# Shaping a nanobody against an archaeal KH domain protein

The target is an archaeal K Homology (KH) domain-containing protein, possibly just one domain of it.

Target sequence: MRCLGGLQVEGSKSYVKIPGDRIGALVGPNGTVKAVIERKLSVDLNVNSEDGTVQITLPPMSEDPTVLFRAKEIVTAIGRGFAPEHAFRLLNDEEIVFEVVDLREIVGRSPSDLKRLKGRVIGKEGKTRRIVEELSEANISVYGHTISIIGYPDQAAIAREAVSMLIGGSLHGTVYRFLHKKRRELKKQRLQLWEPTYRS

Starting nanobody (VHH): QVQLVESGGGLVQAGGSLRLSCAASGSISSEYIMGWYRQAPGKQRELVAAITSDGVLSYADSVKGRFTISRDNAKNTVYLQMNSLKPGDTAVYYCNLYQWANLRSLDYWGQGTQVTVSS

In silico complex, binder last:
Amino acid sequence: MRCLGGLQVEGSKSYVKIPGDRIGALVGPNGTVKAVIERKLSVDLNVNSEDGTVQITLPPMSEDPTVLFRAKEIVTAIGRGFAPEHAFRLLNDEEIVFEVVDLREIVGRSPSDLKRLKGRVIGKEGKTRRIVEELSEANISVYGHTISIIGYPDQAAIAREAVSMLIGGSLHGTVYRFLHKKRRELKKQRLQLWEPTYRS
Amino acid sequence: QVQLVESGGGLVQAGGSLRLSCAASGSISSEYIMGWYRQAPGKQRELVAAITSDGVLSYADSVKGRFTISRDNAKNTVYLQMNSLKPGDTAVYYCNLYQWANLRSLDYWGQGTQVTVSS
């Protein structure tokens, strides 16, 4: 931190590196995606198109430093393959969470094991991923060595467990039954919250 | 895996002072925000003060000039010095650590410590 003439002139900076082929999605047509993020969170994004480094700067007058990490989450989500409109759930609702499963931590860097695990999560013609998204109501992205999840905490937890079962070798039918059961349990819990406590 | 241990709360008369501390232990990232939130009965939890890992400070308007957040990097501990306390400062104060690790943000909360300011 540096002072000039007794005034503080620097804010917090943080860095996120994204794959080069995702820079276009982050910037968007005529810079519109980047501009929306900058405006809504009151941060500056500086994108290095040569190496995919994104510098996020929180101005020194910021009232809420946690927006720095929220911006990192949104940039990372786009970098992990989410379309901007899905990543913008993080921008528009503070309760939405972002989770990442790094497949290299599970099977190392084996290309055949990575391909196998990604294939189990995606399924034939993407059917498994769509079913997990539909029943959990979370968004899922399979990109590179990661599986990423966006949703409300209970939705993301259900999707994460389904993904964990798939990469652990569970039969797809077992995973789908789990998802249907969890959907029913959430509906029952919400119904119980609406009933007066004095009723049986 | 991060654990937060809060201390320093209690009962104090208006105009008095208290010093809260929060020690963090476990797997702490080099990139984090630590701070204090408070929640009074019937109200939403609100940010009181925060400090980033690179030393940038933030305060709620209601506590500026009265509260000071500081950090001991060697111990991963933050302190909240609360001066000129008012009955409106009565709340449960929660330590928060919000860190960036493994391509995501992770947040951790203390159990809370009661601060009561009597007239």
């Amino acid at each position: 931190m540096r002072c000039l003439g007794g005034l503080q002139v620097e804010g917090s900076k943080s860095y996120v590196k994204i794959p080069g082929d995702r820079i276009g999605a982050l910037v968007g047509p005529n810079g519109t995606v980047k501009a929306v993020i900058e405006r809504k969170l009151s941060v500056d994004l500086n994108v290095n198109s040569e190496d995919g480094t994104v510098q996020i700067t929180l101005p020194p007058m910021s009232e809420d430093p946690t927006v720095l990490f929220r911006a990192k989450e949104i940039v990372t989500a786009i970098g992990r393959g989410f379309a901007p409109e899905h990543a913008f759930r993080l921008l528009n609702d503070e309760e939405i969470v972002f989770e990442v499963v790094d497949l290299r931590e599970i099977v190392g860097r084996s290309p055949s094991d990575l391909k196998r695990l990604k294939g189990r999560v995606i399924g034939k013609e993407g059917k498994t991923r769509r079913i997990v998204e539909e029943l959990s109501e979370a968004n899922i992205s399979v990109y590179g060595h990661t599986i990423s999840i966006i949703g409300y905490p209970d939705q993301a937890a259900i999707a994460r467990e389904a993904v964990s079962m798939l990469i652990g070798g569970s039969l797809h039918g077992t995973v789908y039954r789990f998802l249907h059961k969890k959907r029913r349990e959430l509906k029952k819990q919400r119904l119980q919250l609406w009933e007066p406590t004095y009723r049986s | 895996q991060v654990q937060l241990v809060e201390s320093g709360g209690g009962l104090v008369q208006a105009g008095g002072s208290l010093r809260l501390s929060c020690a963090a232990s476990g797997s702490i990232s080099s990139e984090y925000i630590m701070g204090w939130y408070r929640q009074a009965p019937g109200k939403q939890r609100e940010l009181v003060a925060a400090i980033t890992s690179d030393g940038v400070l933030s305060y709620a308007d209601s506590v500026k000039g009265r509260f000071t957040i500081s950090r001991d990097n060697a111990k991963n501990t933050v302190y909240l010095q609360m001066n000129s306390l008012k009955p409106g400062d009565t709340a449960v104060y929660y330590c928060n650590l919000y860190q960036w690790a493994n391509l995501r943000s992770l947040d951790y909360w203390g159990q809370g410590t009661q601060v009561t300011v009597s007239s």

The target site includes a helical stretch from P65 to R80, the loop from P59 to D64, and strand residues such as S12, S14 and V100. Numbering is sequential along each chain, with no antibody scheme. All structures and effects on binding here are computed, not measured. Each variant is made from, and compared with, the best so far: the working design.

## 1. S58D and L103I

We change S to D at position 58 in CDR2 and L to I at position 103 in CDR3. The starting nanobody has no reliable pose, so neither residue has known contacts. The way I see it, the pair is a predicted loss for binding. Placement stays uncertain, offering no explanation.

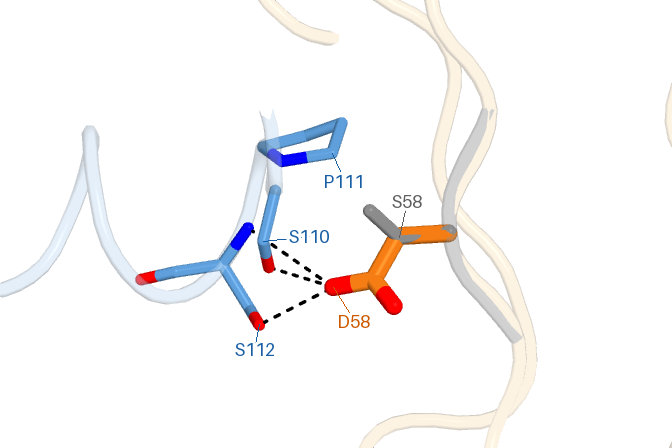
S58D near target S110, P111 and S112, with the old binder laid onto the new pose (old side chain gray, new orange, target blue). In every panel, a dashed line is a polar contact in that particular model; the text goes by what most predictions agree on, which may be fewer bonds.

## 2. Y32D

Still without a dependable pose, we change Y to D at position 32 in CDR1. Owing to this change, the modelled complex weakens. No trustworthy contacts emerge to say why.

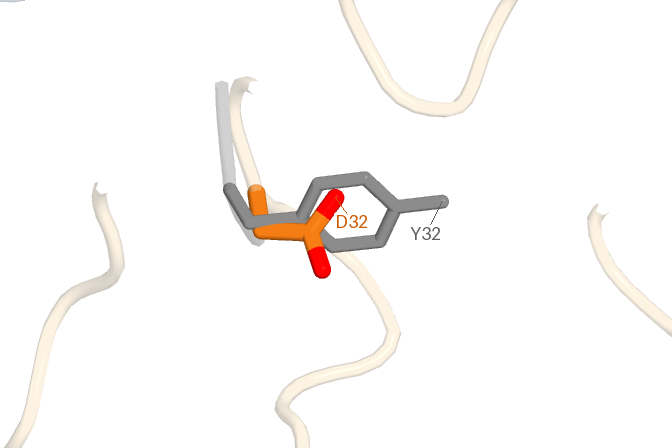
Y32D, with the old binder laid onto the new pose and no target residue close enough to draw.

## 3. V56R

Next is V to R at position 56 in CDR2, where the valine's contacts are unknown. Once arginine is introduced, the nanobody is predicted to bind far more tightly, and this becomes the working design.

It now has a definite pose. R56 hydrogen-bonds to target S12 and the backbone of L58, P59, P60 and S62, while resting against P60. Arginine's reach and multiple hydrogen-bond donors probably suit this loop's carbonyl oxygens.

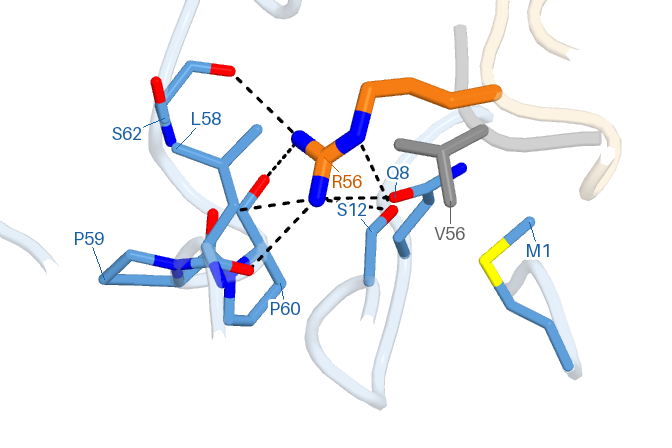
V56R with target S12, L58, P59, P60 and S62.

## 4. Y32F and R56Y

We change Y to F at position 32, which grazes target F69, and R to Y at position 56, which holds the target loop. Here, the pair renders the binder far less sticky in the prediction. The pose becomes uncertain. I suspect the loss of arginine's hydrogen bonds, though neither change is isolated.

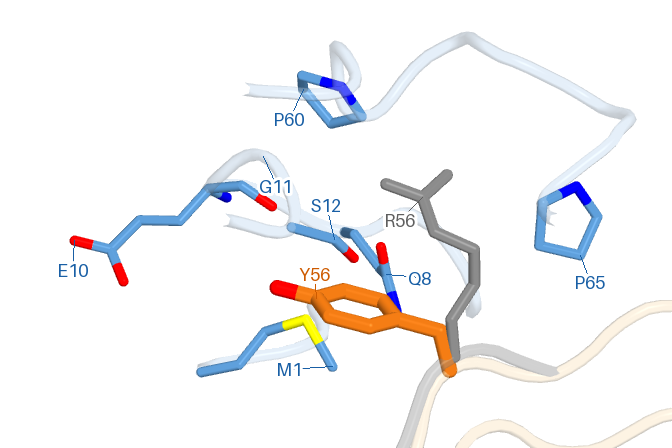
R56Y laid onto the earlier pose, near target Q8, S12, P60 and P65.

## 5. L57I and Y98W

This variant changes L to I at position 57, a CDR2 residue without a steady contact, and Y to W at position 98, a CDR3 residue against target T66 and F69. I read the pair as a predicted loss for binding.

W98 keeps both partners, but the pose shifts. Binder E31 gains target F69 and binder R56 bonds to target G11's backbone. Meanwhile, binder T52 leaves target P65, and binder D54 and R56 lose their bonds to target S12. The larger ring may be displacing the nanobody.

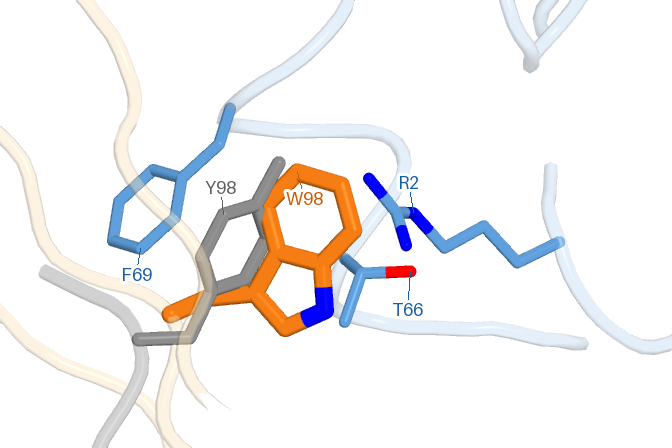
Y98W with target R2, T66 and F69.

## 6. I33E

We change I to E at position 33, where CDR1 leans on target P65 and T66. Owing to this change, the modelled complex weakens sharply. No reliable pose remains, plausibly because a charge is costly to bury against a largely nonpolar patch.

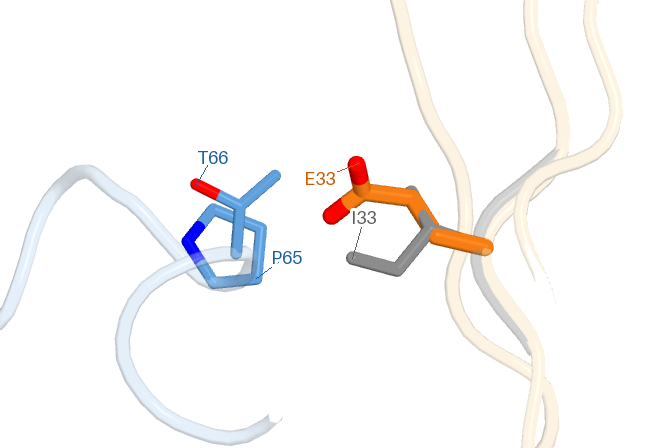
I33E laid onto the earlier pose, beside target P65 and T66.

## 7. E31F and W100F

Now come E to F at position 31 and W to F at position 100. In CDR1, E31 hydrogen-bonds to target S14 and forms a salt bridge with K72. In CDR3, W100 covers target F69, K72, E73 and T76.

Once both are introduced, the nanobody becomes a far weaker predicted binder. Its placement is no longer clear. Phenylalanine can neither pair with lysine nor cover as much helix as tryptophan, and either shortfall could matter.

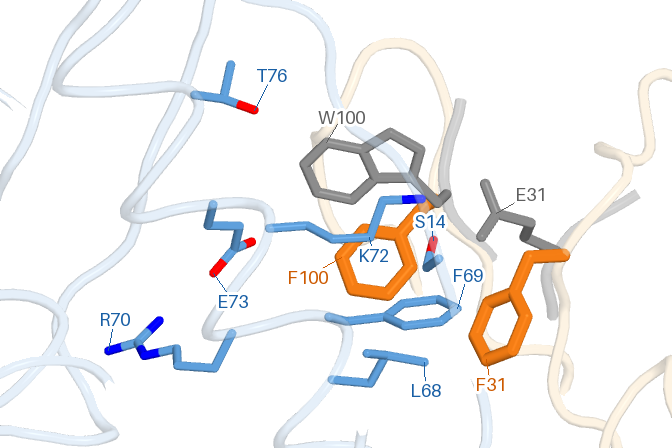
W100F and E31F laid onto the earlier pose, with target S14, F69, K72, E73 and T76.

## 8. G55R and Y98W

We change G to R at position 55, which has no lasting contact from CDR2, and Y to W at position 98, against target T66 and F69. Together they render the binder less sticky in the prediction.

R55 finds no steady partner, W98 keeps its neighbours, and binder R56 loses its bond to target S12. Two setbacks sharing W98 cast suspicion on its bulk, without isolating it.

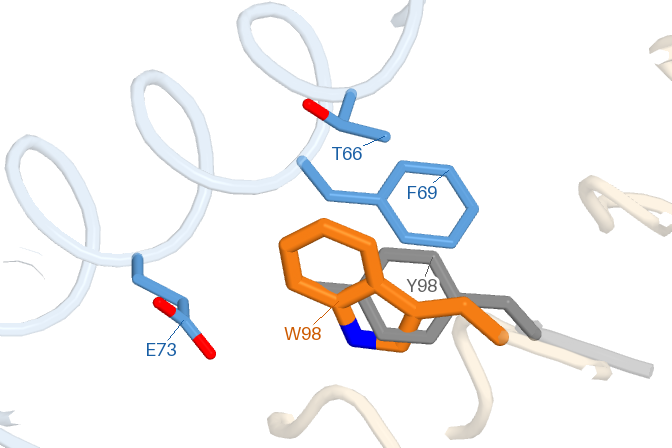
Y98W with target T66, F69 and E73.

## 9. Q99R

We change Q to R at position 99, a CDR3 residue that only brushes target F69. The way I see it, this is a large predicted loss for binding. The pose becomes unreliable. So slight a contact doesn't explain that; perhaps glutamine supports CDR3's shape.

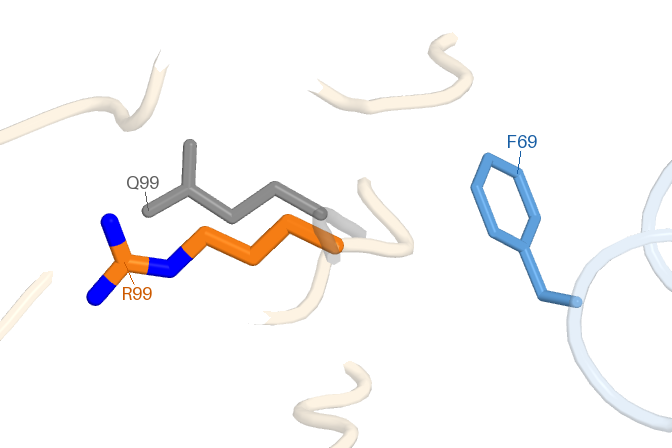
Q99R with target F69.

## 10. L103M and S105T

In CDR3, we change L to M at position 103, which touches target T76 and V100, and S to T at position 105, which hydrogen-bonds to target E73. Owing to the pair, the modelled complex strengthens, and both join the working design.

M103 touches just V100, and T105 keeps the hydrogen bond. Flexible methionine may fit better, or branched threonine may steady the loop.

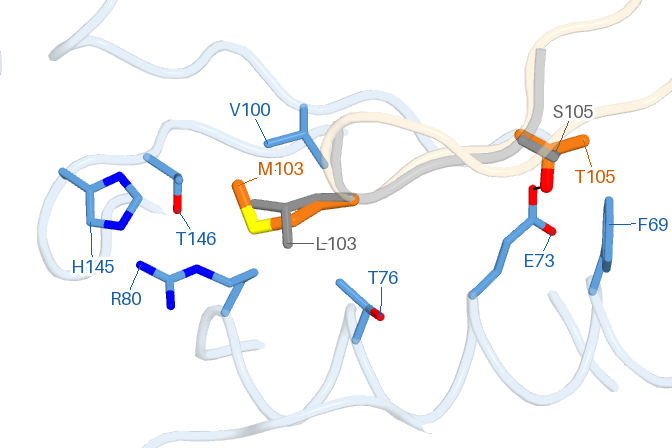
L103M and S105T with target F69, E73, T76 and V100.

## 11. E31Y and R56I

We change E to Y at position 31, which engages target S14, F69 and K72, and R to I at position 56, which contacts target Q8, S12 and the loop backbone. Once these are introduced, predicted binding is far weaker. No convincing pose survives. Both changes remove charged hydrogen-bonding groups, so either could be responsible.

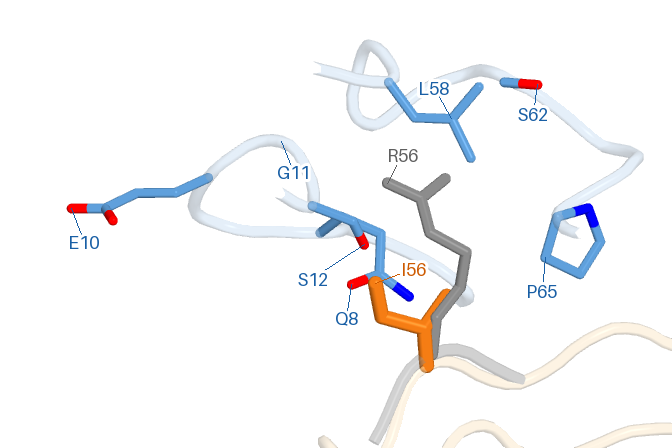
R56I laid onto the earlier pose, near target Q8, S12, L58 and S62.

## 12. T52V

We change T to V at position 52, where CDR2 meets target P65. This leaves the binder about as sticky as before in the prediction, so the working design keeps threonine.

Similarly shaped valine still meets P65. Binder R56 loses its bond to target S12, suggesting that this bond is dispensable.

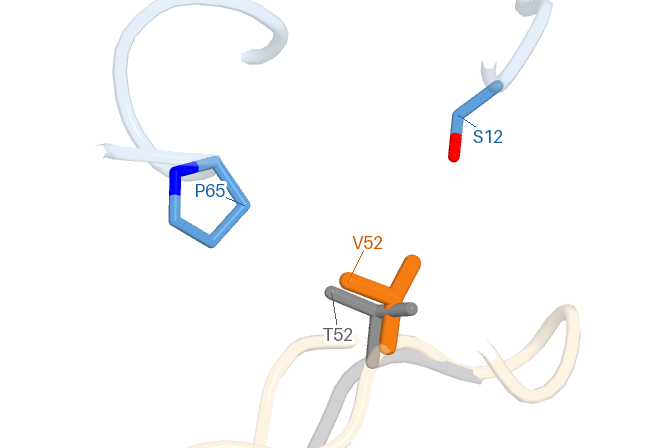
T52V with target S12 and P65.

## 13. M103F

Next is M to F at position 103, which rests on target V100. To my eye, this is a large predicted loss for binding.

F103 reaches target T76, R80, V100 and T146, and binder T105 gains target F69. However, binder S58 loses its hydrogen bond to target E63's backbone. The rigid ring may tilt CDR2 away, so more contacts need not mean a better fit.

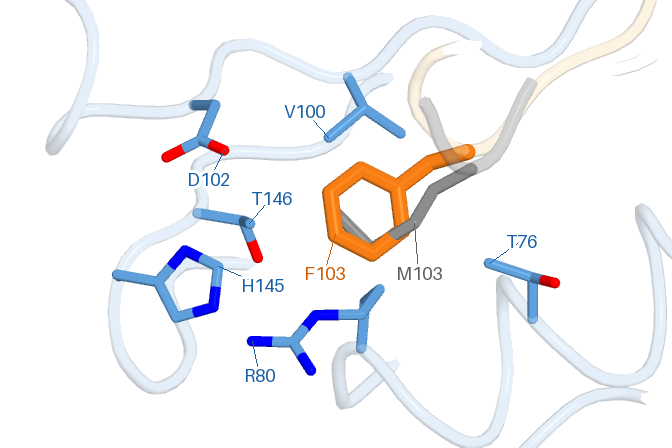
M103F with target T76, R80, V100 and T146.

## 14. Y98L

We change Y to L at position 98, against target T66 and F69. Owing to this change, the modelled complex strengthens, and L98 enters the working design. Its partners are unchanged, so leucine may simply fit with less crowding, consistent with both tryptophan variants.

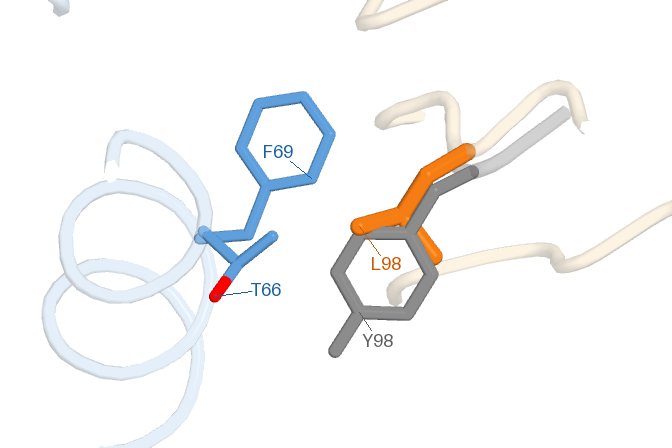
Y98L with target T66 and F69.

## 15. T52V and D54G

In CDR2, we change T to V at position 52, against target P65, and D to G at position 54, which hydrogen-bonds to target S12. Once both are introduced, the nanobody becomes a tighter predicted binder, and both carry forward.

V52 stays on P65, while G54 merely skims target E10. Valine alone is neutral in variant 12, so glycine's flexibility or the removed charge is the likelier cause, although the background now includes L98.

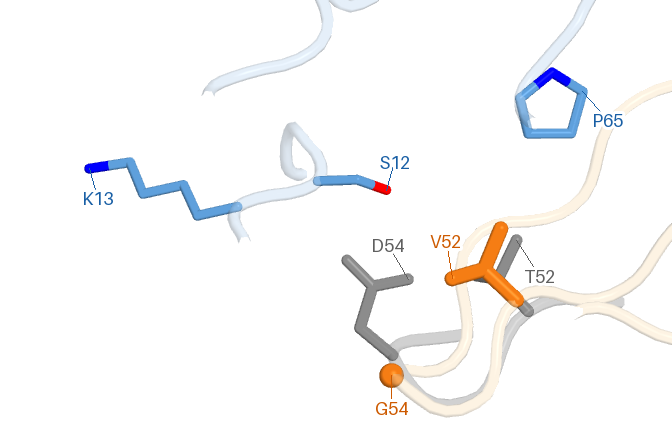
T52V and D54G with target S12, K13 and P65.

## 16. W100Q

We change W to Q at position 100, which spans target F69, K72, E73 and T76. This renders the binder far less sticky in the prediction.

Q100 retains only F69 and K72. Binder A50 gains target P65, and binder T105 gains target F69 and a backbone hydrogen bond with E73, but binder S58 loses target E63. Tryptophan's broad ring seems hard to replace.

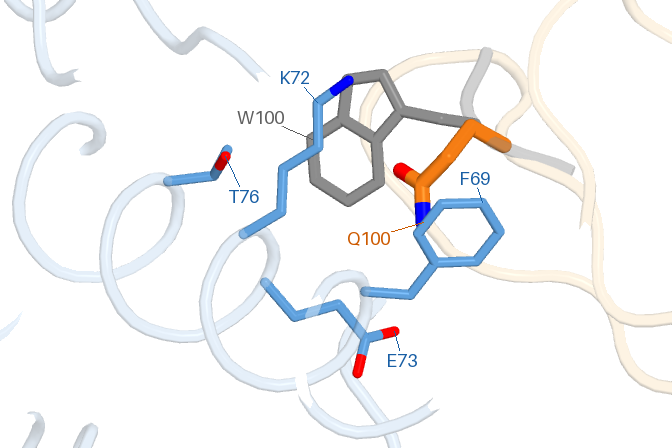
W100Q with target F69, K72, E73 and T76.

## What this target wants

The best design is variant 15, carrying T52V, D54G, V56R, Y98L, L103M and S105T. Its interface is confidently modelled, and its predicted binding far exceeds the start's.

Final sequence: QVQLVESGGGLVQAGGSLRLSCAASGSISSEYIMGWYRQAPGKQRELVAAIVSGGRLSYADSVKGRFTISRDNAKNTVYLQMNSLKPGDTAVYYCNLLQWANMRTLDYWGQGTQVTVSS

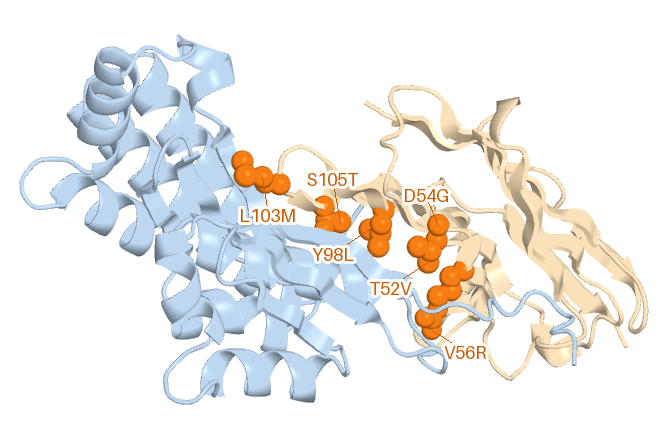
The final complex, with the target pale blue, the binder pale orange and changed side chains as orange spheres.

Above all, the predictions favor arginine at binder position 56 to hydrogen-bond the target backbone around P60, and tryptophan at 100 to cover the target helix. Against target P65, T66 and F69, they favor modest hydrophobic side chains: I33, L98, and valine or threonine at 52.

Polar contacts complete the interface: binder E31 with target S14 and K72, binder S58 with target E63's backbone, and binder T105 with target E73. None of these binder positions is tested alone, nor is the apparently helpful G54. Framework D61 lies near the like-charged target E63, a possible liability left unexplored.

The predictions argue against burying a negative charge at binder position 33, placing arginine at 99, shrinking 100, or replacing flexible M103 with phenylalanine. Tryptophan at 98 is probably best avoided too.